The target was an MmcQ/YjbR family DNA-binding protein from Bacillota.

Target sequence: MLRHRHNRKWFAVVMEVPRCKLHLEGEGTVDVLNLKCEPLMIGPLRHEPGVLPAYHMNKEHWITILLDSPFPPETIRSLLDLSFDLTR

Starting nanobody, numbered sequentially along the chain: EVQLVESGGGLVQPGGSLRLSCAASGRTDDIEFMAWFRQAPGQEREFVAGILLPSGFPLYADSVRGRFTNSRDNSKNTLYLQMNSLRAEDTAVYYCAAKPGYDRRTRRPTGKNAYWGQGTLVTVSS

A model of the two together, with the target as the first chain:
């Protein structure tokens, strides 16, 4: 879980989540990353493999990324930077 | 202090193609997202396509997915929108937008929402 020091706002939350809670097939858990996003980006991002509606976060301002997915790591870094800057 | 200038709009028949350009100038190094929006008369502005920076990852609205392709030139100062298989419902004023992020030079948040261009009109009509 990542939080800004100066205002203590969260910008990234890593969780281990049961697959059933995410409506995924199979047993066990998966690792996810929750990121804050501009609302206009959420719809388009949710079309991408490995991106889900926010889990345990406001769905209008957050997305959930499956870390074991084809979603590109360099894109995750870009989204992390955006979340970090958005919450400053 | 980013200026955005759109060009390439015009009149085209259904099924045709157009290529829009958005030239960005000013302090472009801190831009984290660039996008195209459109607004038809009497409608709200809607997202069309975007690109995350610096990764270059493209995003598309459902209505244009598979028909429109965004890209950047090598200088990273110009965003393009290639619009193929155009339909009457694509008629709108198209706006370029740029979302600044953290200003690495000053180490302070920019605080600004988005920079917008003036728009370029696309008309799809027989």
């Amino acid at each position: 879980m990542l939080r800004h020091r100066h205002n203590r706002k969260w910008f990234a939350v890593v969780m281990e989540v049961p697959r059933c809670k995410l409506h995924l097939e199979g047993e066990g858990t998966v690792d996810v990353l929750n990121l804050k996003c501009e609302p206009l980006m959420i719809g388009p991002l949710r079309h991408e493999p490995g991106v889900l509606p926010a889990y345990h976060m406001n769905k209008e301002h957050w997305i959930t990324i499956l870390l074991d997915s084809p979603f590109p790591p360099e894109t995750i870094r870009s989204l992390l930077d955006l979340s970090f800057d958005l919450t400053r | 202090e980013v200026q955005l200038v759109e060009s390439g709009g015009g009149l085209v028949q259904p099924g045709g193609s157009l290529r829009l350009s958005c030239a960005a100038s000013g302090r472009t190094d801190d831009i984290e997202f660039m996008a195209w929006f459109r607004q038809a008369p009497g409608q709200e502005r809607e997202f069309v396509a975007g690109i995350l920076l610096p990764s270059g990852f493209p995003l598309y609205a459902d209505s244009v997915r598979g028909r429109f392709t965004n890209s950047r030139d090598n200088s990273k100062n110009t965003l393009y929108l290639q619009m193929n298989s155009l339909r009457a419902e694509d008629t709108a004023v198209y706006y370029c937008a740029a979302k600044p992020g953290y200003d690495r030079r000053t180490r302070r948040p920019t605080g600004k929402n988005a920079y917008w261009g003036q728009g370029t009109l696309v008309t799809v009509s027989s």

Every structure and outcome below was computed, and none was measured.

Design 1 combined F57N and Y102K and was predicted to be severely damaging relative to the starting nanobody, which remained the incumbent. F57 in CDR2 had nestled among target E48, F71, P72 and T75, while Y102 in CDR3 lay against target D85 and R88. The variant could not be placed reliably. Lost aromatic surface was a plausible cause, though neither edit was isolated.

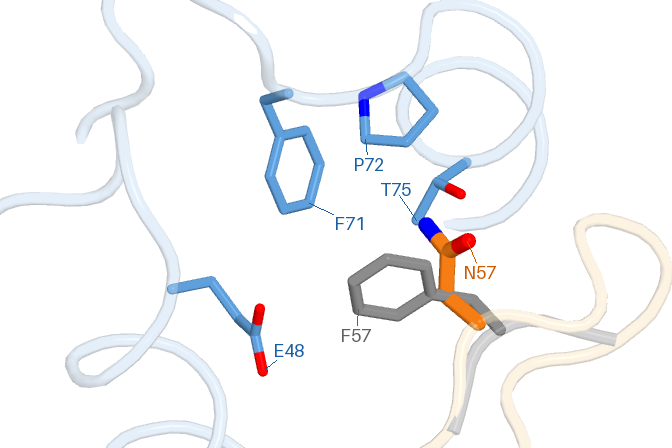
F57N laid onto the earlier pose by target E48, F71, P72 and T75, with the old side chain gray, the new orange and target residues blue. In every panel, a dashed line is a polar contact in that particular model; the text goes by what most predictions agree on, which may be fewer bonds.

Design 2, L53F with L59G, was expected to reduce affinity sharply. In CDR2, L53 had only grazed target S78, whereas L59 rested on the target's helical P44 and L45. No trustworthy pose emerged, perhaps because glycine left that hydrophobic patch uncovered, although F53 may have contributed.

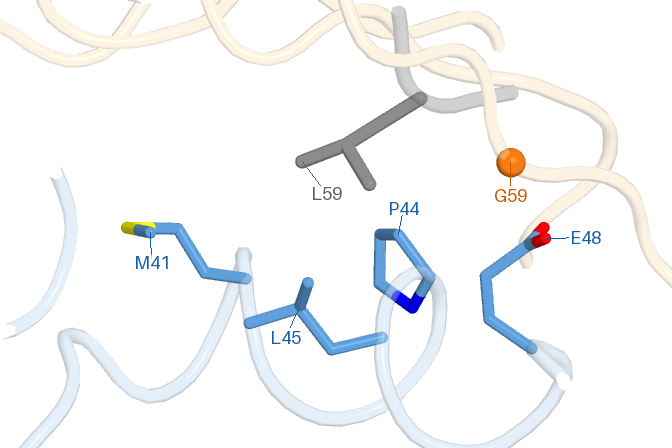
L59G beside target M41, P44, L45 and E48.

Design 3 made K99R in CDR3, which was predicted to be tolerated. Arginine preserved the salt bridge to target E38 and also reached target L82 and L86. The extra contact brought no evident benefit, and the edit was not kept.

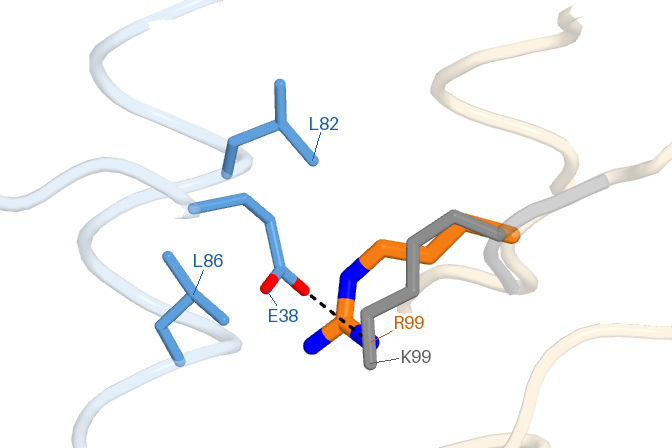
K99R with target E38, L82 and L86.

In design 4, L53K was predicted to be damaging. The leucine had merely brushed target S78, yet lysine left the binding pose uncertain. So slight a contact did not explain the loss.

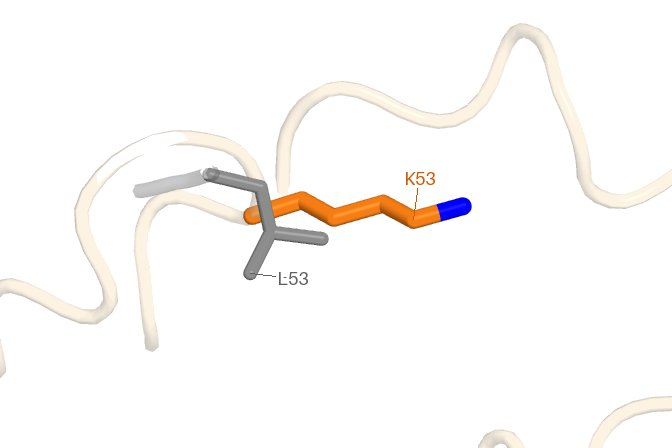
L53K, with no target residue close enough to draw.

F57Y, in design 5, was expected to leave affinity about the same. The ring retained its target neighbours E48, F71, P72 and T75 and added a hydrogen bond to E48. Ring packing seemed to matter more than the hydroxyl, and F57 stayed.

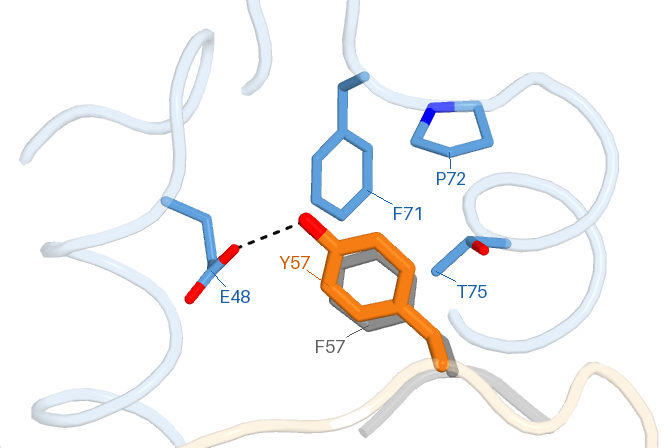
F57Y among target E48, F71, P72 and T75.

Design 6 paired K99R with P109Y and was predicted to be tolerated. R99 maintained the bridge to target E38, while CDR3 position 109 exchanged contact with target R88 for D85. The trade appeared even, and the incumbent stood.

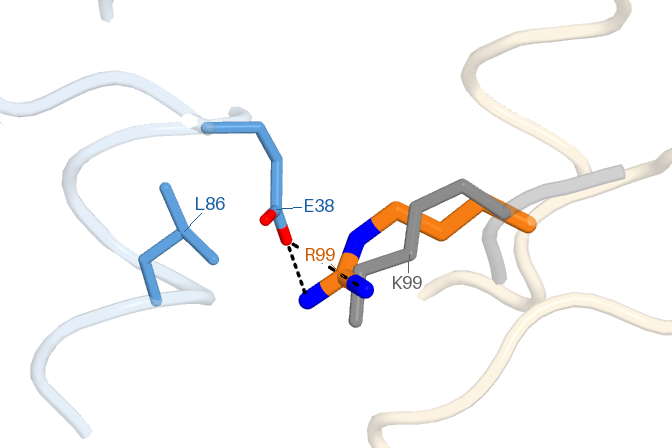
K99R near target E38 and L86.

Design 7 introduced K112N, which was predicted to be advantageous and was carried into a new incumbent. Neither lysine nor asparagine at this CDR3 position touched the target consistently, so the contacts offered no explanation.

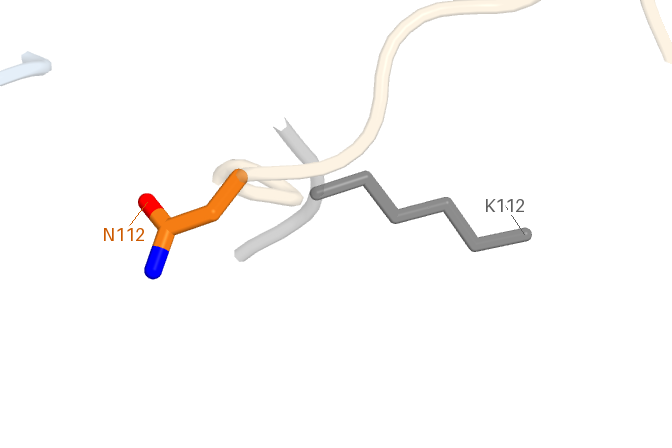
K112N, with no target residue within drawing distance.

With E32A, design 8 was expected to reduce affinity. This CDR1 residue still touched target L82, and alanine removed an acid from beside target D85. However, binder S55 lost its hydrogen bond to target S78, and binder F47 and L59 left target L40 and M41, respectively. Charge relief and added contacts with target E48 apparently did not compensate.

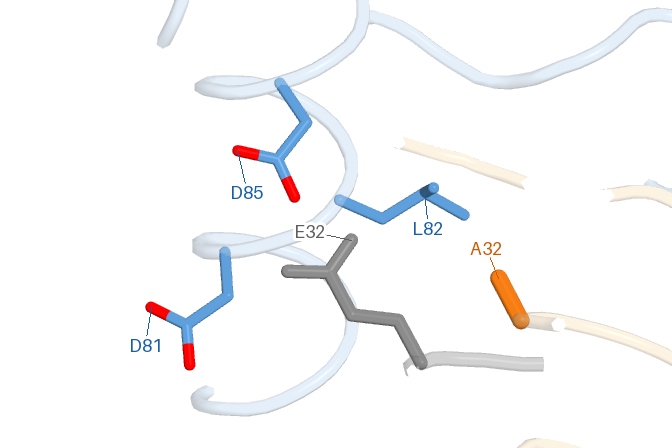
E32A facing target D81, L82 and D85.

Design 9 carried F33W and L52T, a pair predicted to be highly damaging. F33 in CDR1 had covered target L40 and M41, and L52 in CDR2 had met target M41 and L79. The variant found no dependable placement. Crowding by tryptophan or the smaller, more polar threonine could have disrupted this hydrophobic cluster.

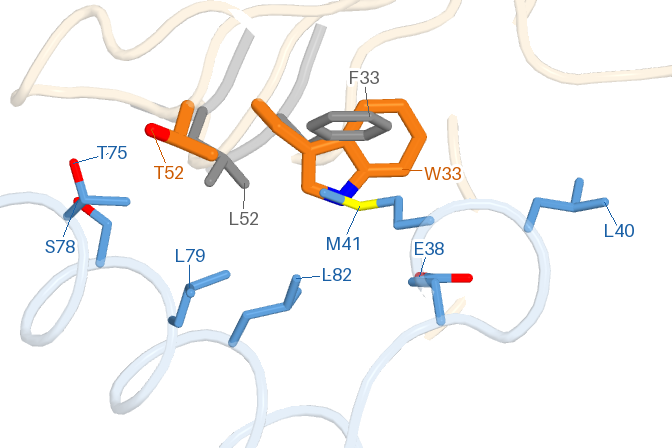
F33W and L52T amid target E38, L40, M41, T75, S78, L79 and L82.

Design 10 joined P54R to K99R and was expected to enhance affinity, becoming the incumbent. P54 in CDR2 had scarcely reached target S78. In a shifted pose, R54 leaned on target L82 and formed a salt bridge with D85, while binder E32 moved away from that acid. R99 kept its bridge to target E38 and touched L40. Since K99R had earlier been neutral, a positive charge facing the acidic helix was the likelier contributor, but P54R was never tried alone.

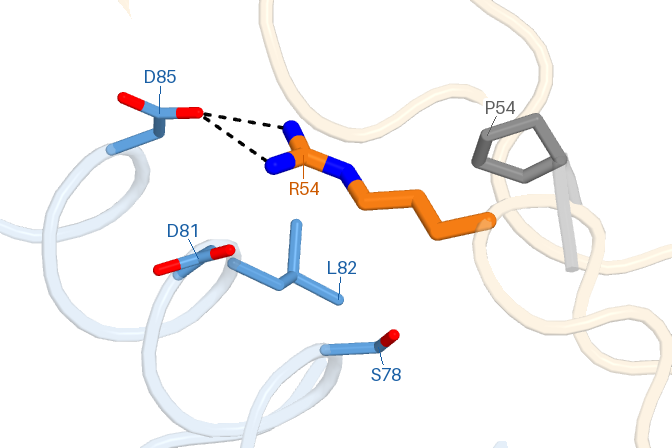
P54R by target S78, D81, L82 and D85, with the old binder laid onto the new pose.

For design 11, E32L and P109Y together were predicted to be strongly damaging. L32 extended from target L82 to D81 and D85, and position 109 moved from target L86 to R88. The pose shifted, separating binder F33, F47 and R54 from target P44, H47 and L82, respectively. Other contacts formed, so the size of the loss was not readily explained.

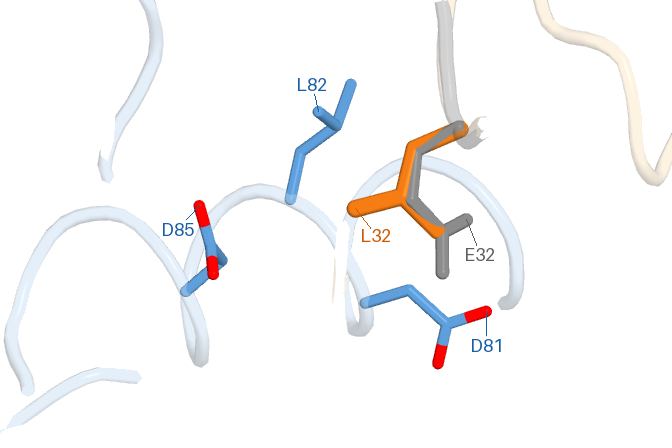
E32L by target D81, L82 and D85, with the old binder overlaid on the new pose.

Design 12, P109Y plus A114Y, was predicted to be tolerated and was not retained. In CDR3, A114 had only skimmed target L40, whereas Y114 lay against target E38 and hydrogen-bonded to it. Y109 traded target L86 for R88. The accompanying shift returned binder E32 toward target D85 and drew framework F47 off target P44 and H47, possibly cancelling any gain.

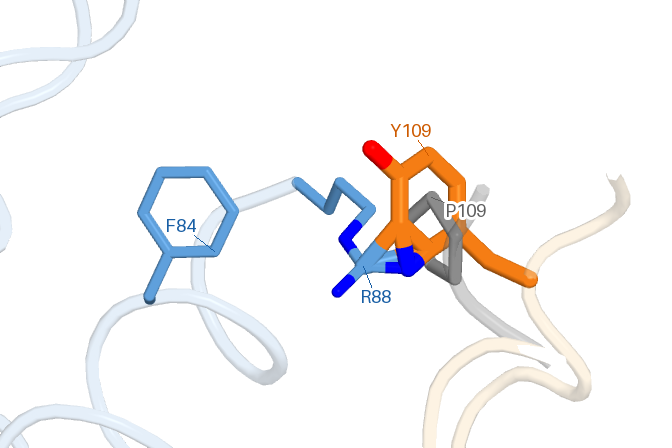
P109Y near target F84 and R88, with the old binder laid onto the new pose.

R54K and S55V, both in CDR2, made up design 13 and were expected to reduce affinity. Lysine bridged to target D81 instead of D85 and gave up contact with L82. V55 sat against target S78, which serine had only grazed. Binder F33 also lost target L40, and binder E32 again approached target D85. Positive charge alone may have been insufficient at 54, or valine may have suited 55 poorly.

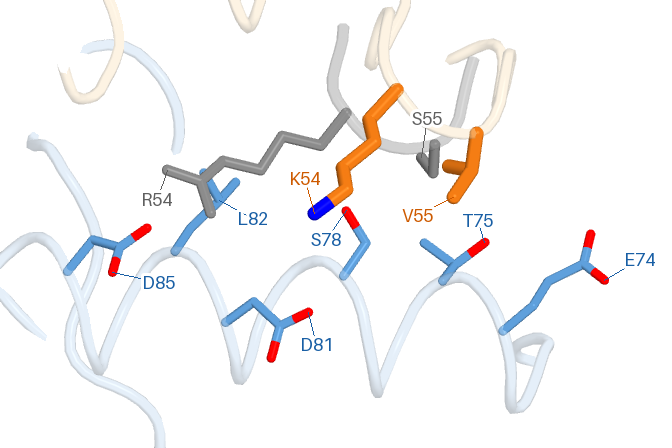
R54K and S55V alongside target E74, T75, S78, D81, L82 and D85.

Design 14 brought together E32L and A114Y, was predicted to be advantageous, and became the incumbent. L32 contacted target D81 as well as L82, offering nonpolar bulk without a negative charge. Y114 replaced a glancing contact with target L40 by a hydrogen bond and packing with E38. As the pose shifted, binder F47 regained target L40, and binder L52 met target S78 and L79. Each edit had fared less well alongside P109Y, suggesting that their effects depended on context.

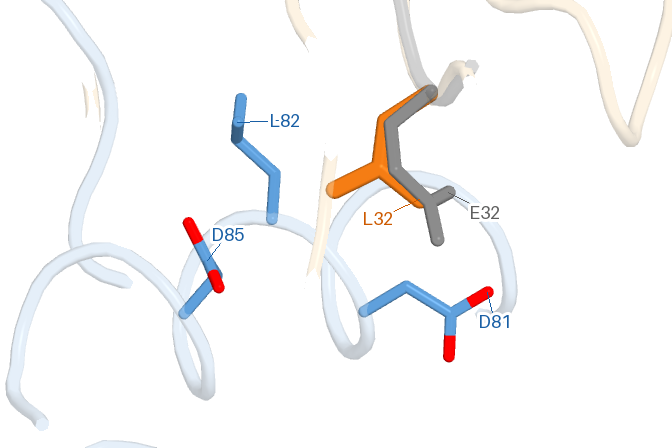
E32L against target D81, L82 and D85, with the old binder superposed on the new pose.

In design 15, S55K with L59Y was expected to reduce affinity greatly. S55 had by now tucked against target E74 and T75 and hydrogen-bonded to S78, while L59 covered target M41, P44 and L45. No credible pose remained, and either larger side chain could have overfilled a snug site.

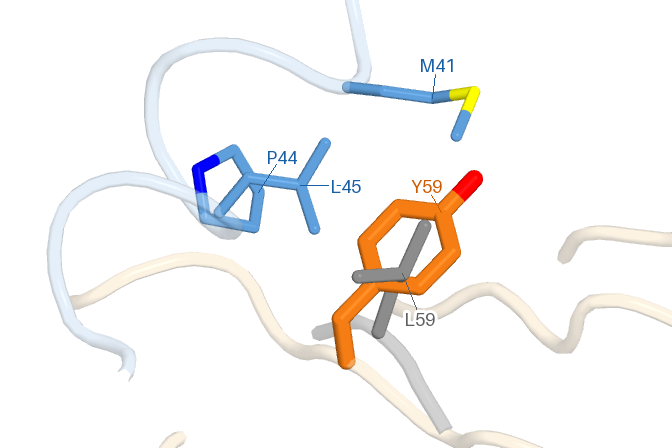
L59Y next to target M41, P44 and L45.

Design 16 tried F57W and G111Y, which were predicted to be damaging. W57 held the same target partners, E48, P72 and T75. In CDR3, G111 had lightly touched target D85 and R88, but Y111 made no lasting contact, and binder P109 lost R88. The loop may have needed glycine's flexibility, or tryptophan may have fitted less well.

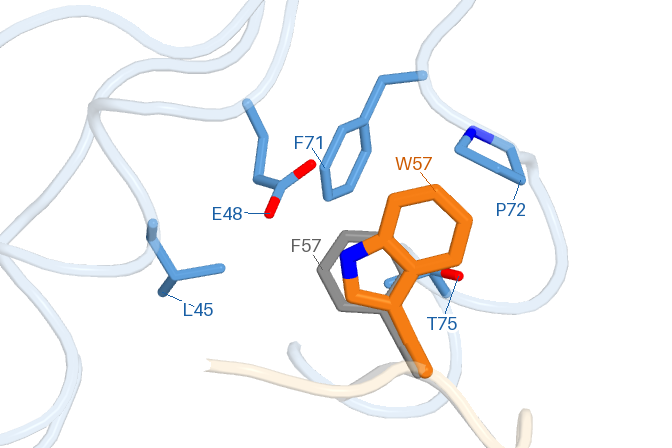
F57W among target L45, E48, F71, P72 and T75.

R104P, in design 17, was predicted to be tolerated and was not adopted. Neither residue at this CDR3 position engaged the target steadily. Binder T110 took over target R88 from P109, apparently an even exchange.

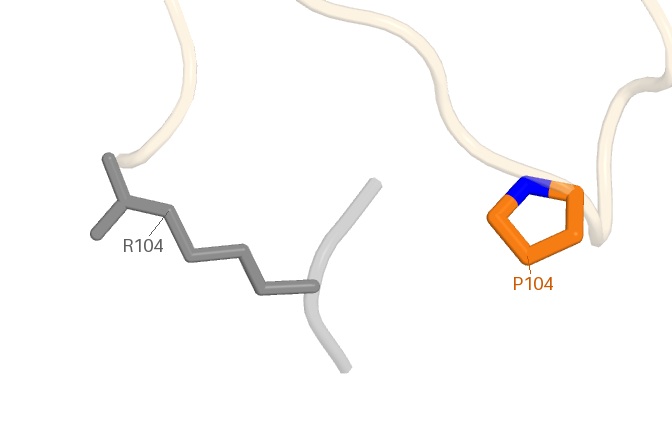
R104P with the old binder laid onto the new pose and no target residue near enough to draw.

Design 18 made P100V in CDR3, with essentially no change expected in affinity. Both side chains only brushed target D85, consistent with a minor role. Binder L32 gained target D85, binder P109 lost target R88, and the incumbent stayed.

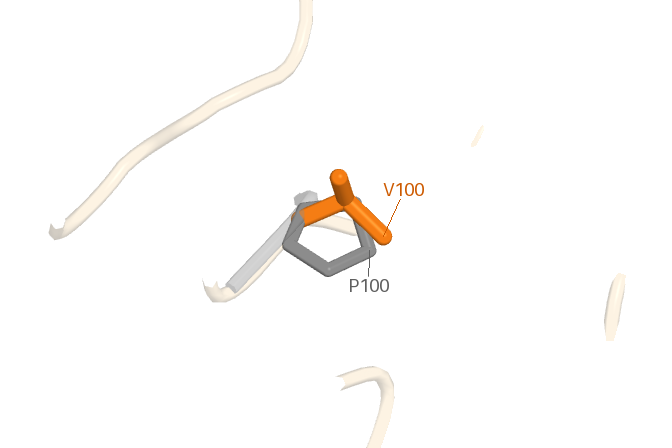
P100V, with no target residue close enough to show.

The best overall was design 14, carrying E32L, P54R, K99R, K112N and A114Y. It was predicted to be far better than the start, with moderate confidence in its modelled interface.

Final sequence: EVQLVESGGGLVQPGGSLRLSCAASGRTDDILFMAWFRQAPGQEREFVAGILLRSGFPLYADSVRGRFTNSRDNSKNTLYLQMNSLRAEDTAVYYCAARPGYDRRTRRPTGNNYYWGQGTLVTVSS

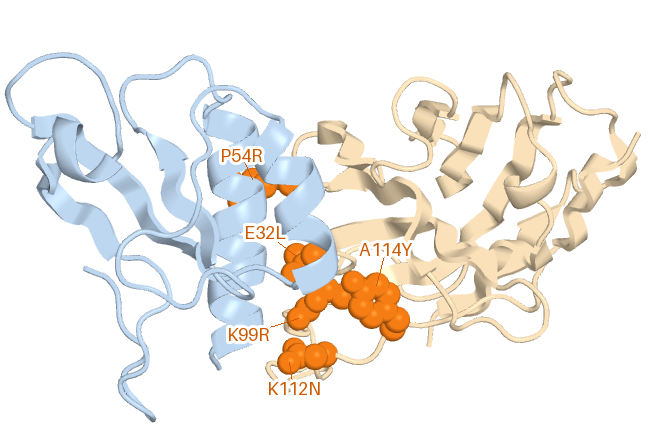
The final complex, with the target pale blue, the binder pale orange and side chains differing from the start as orange spheres.

The predictions favored a hydrophobic centre, with binder F33, F37, F47 and L59 covering target L40, M41, P44 and L45, and binder L52 on target L79. Binder position 57 accepted phenylalanine or tyrosine against target E48, P72 and T75, and the small binder S55 hydrogen-bonded to target S78.

Around that centre, they favored side chains complementary to the target's acids. In the final pose, binder R54 bridged target E74 and D81 despite nearby R77, binder R99 bridged target E38 and D85, and binder Y114 hydrogen-bonded to E38. Leucine at binder 32 suited target L82 when paired with Y114, and binder N112 helped for no visible reason. The predictions disfavored alanine at binder 32, lysine at 53, L32 paired with Y109, and combinations that shrank or enlarged the closely fitted residues at 33, 52, 55, 57 and 59.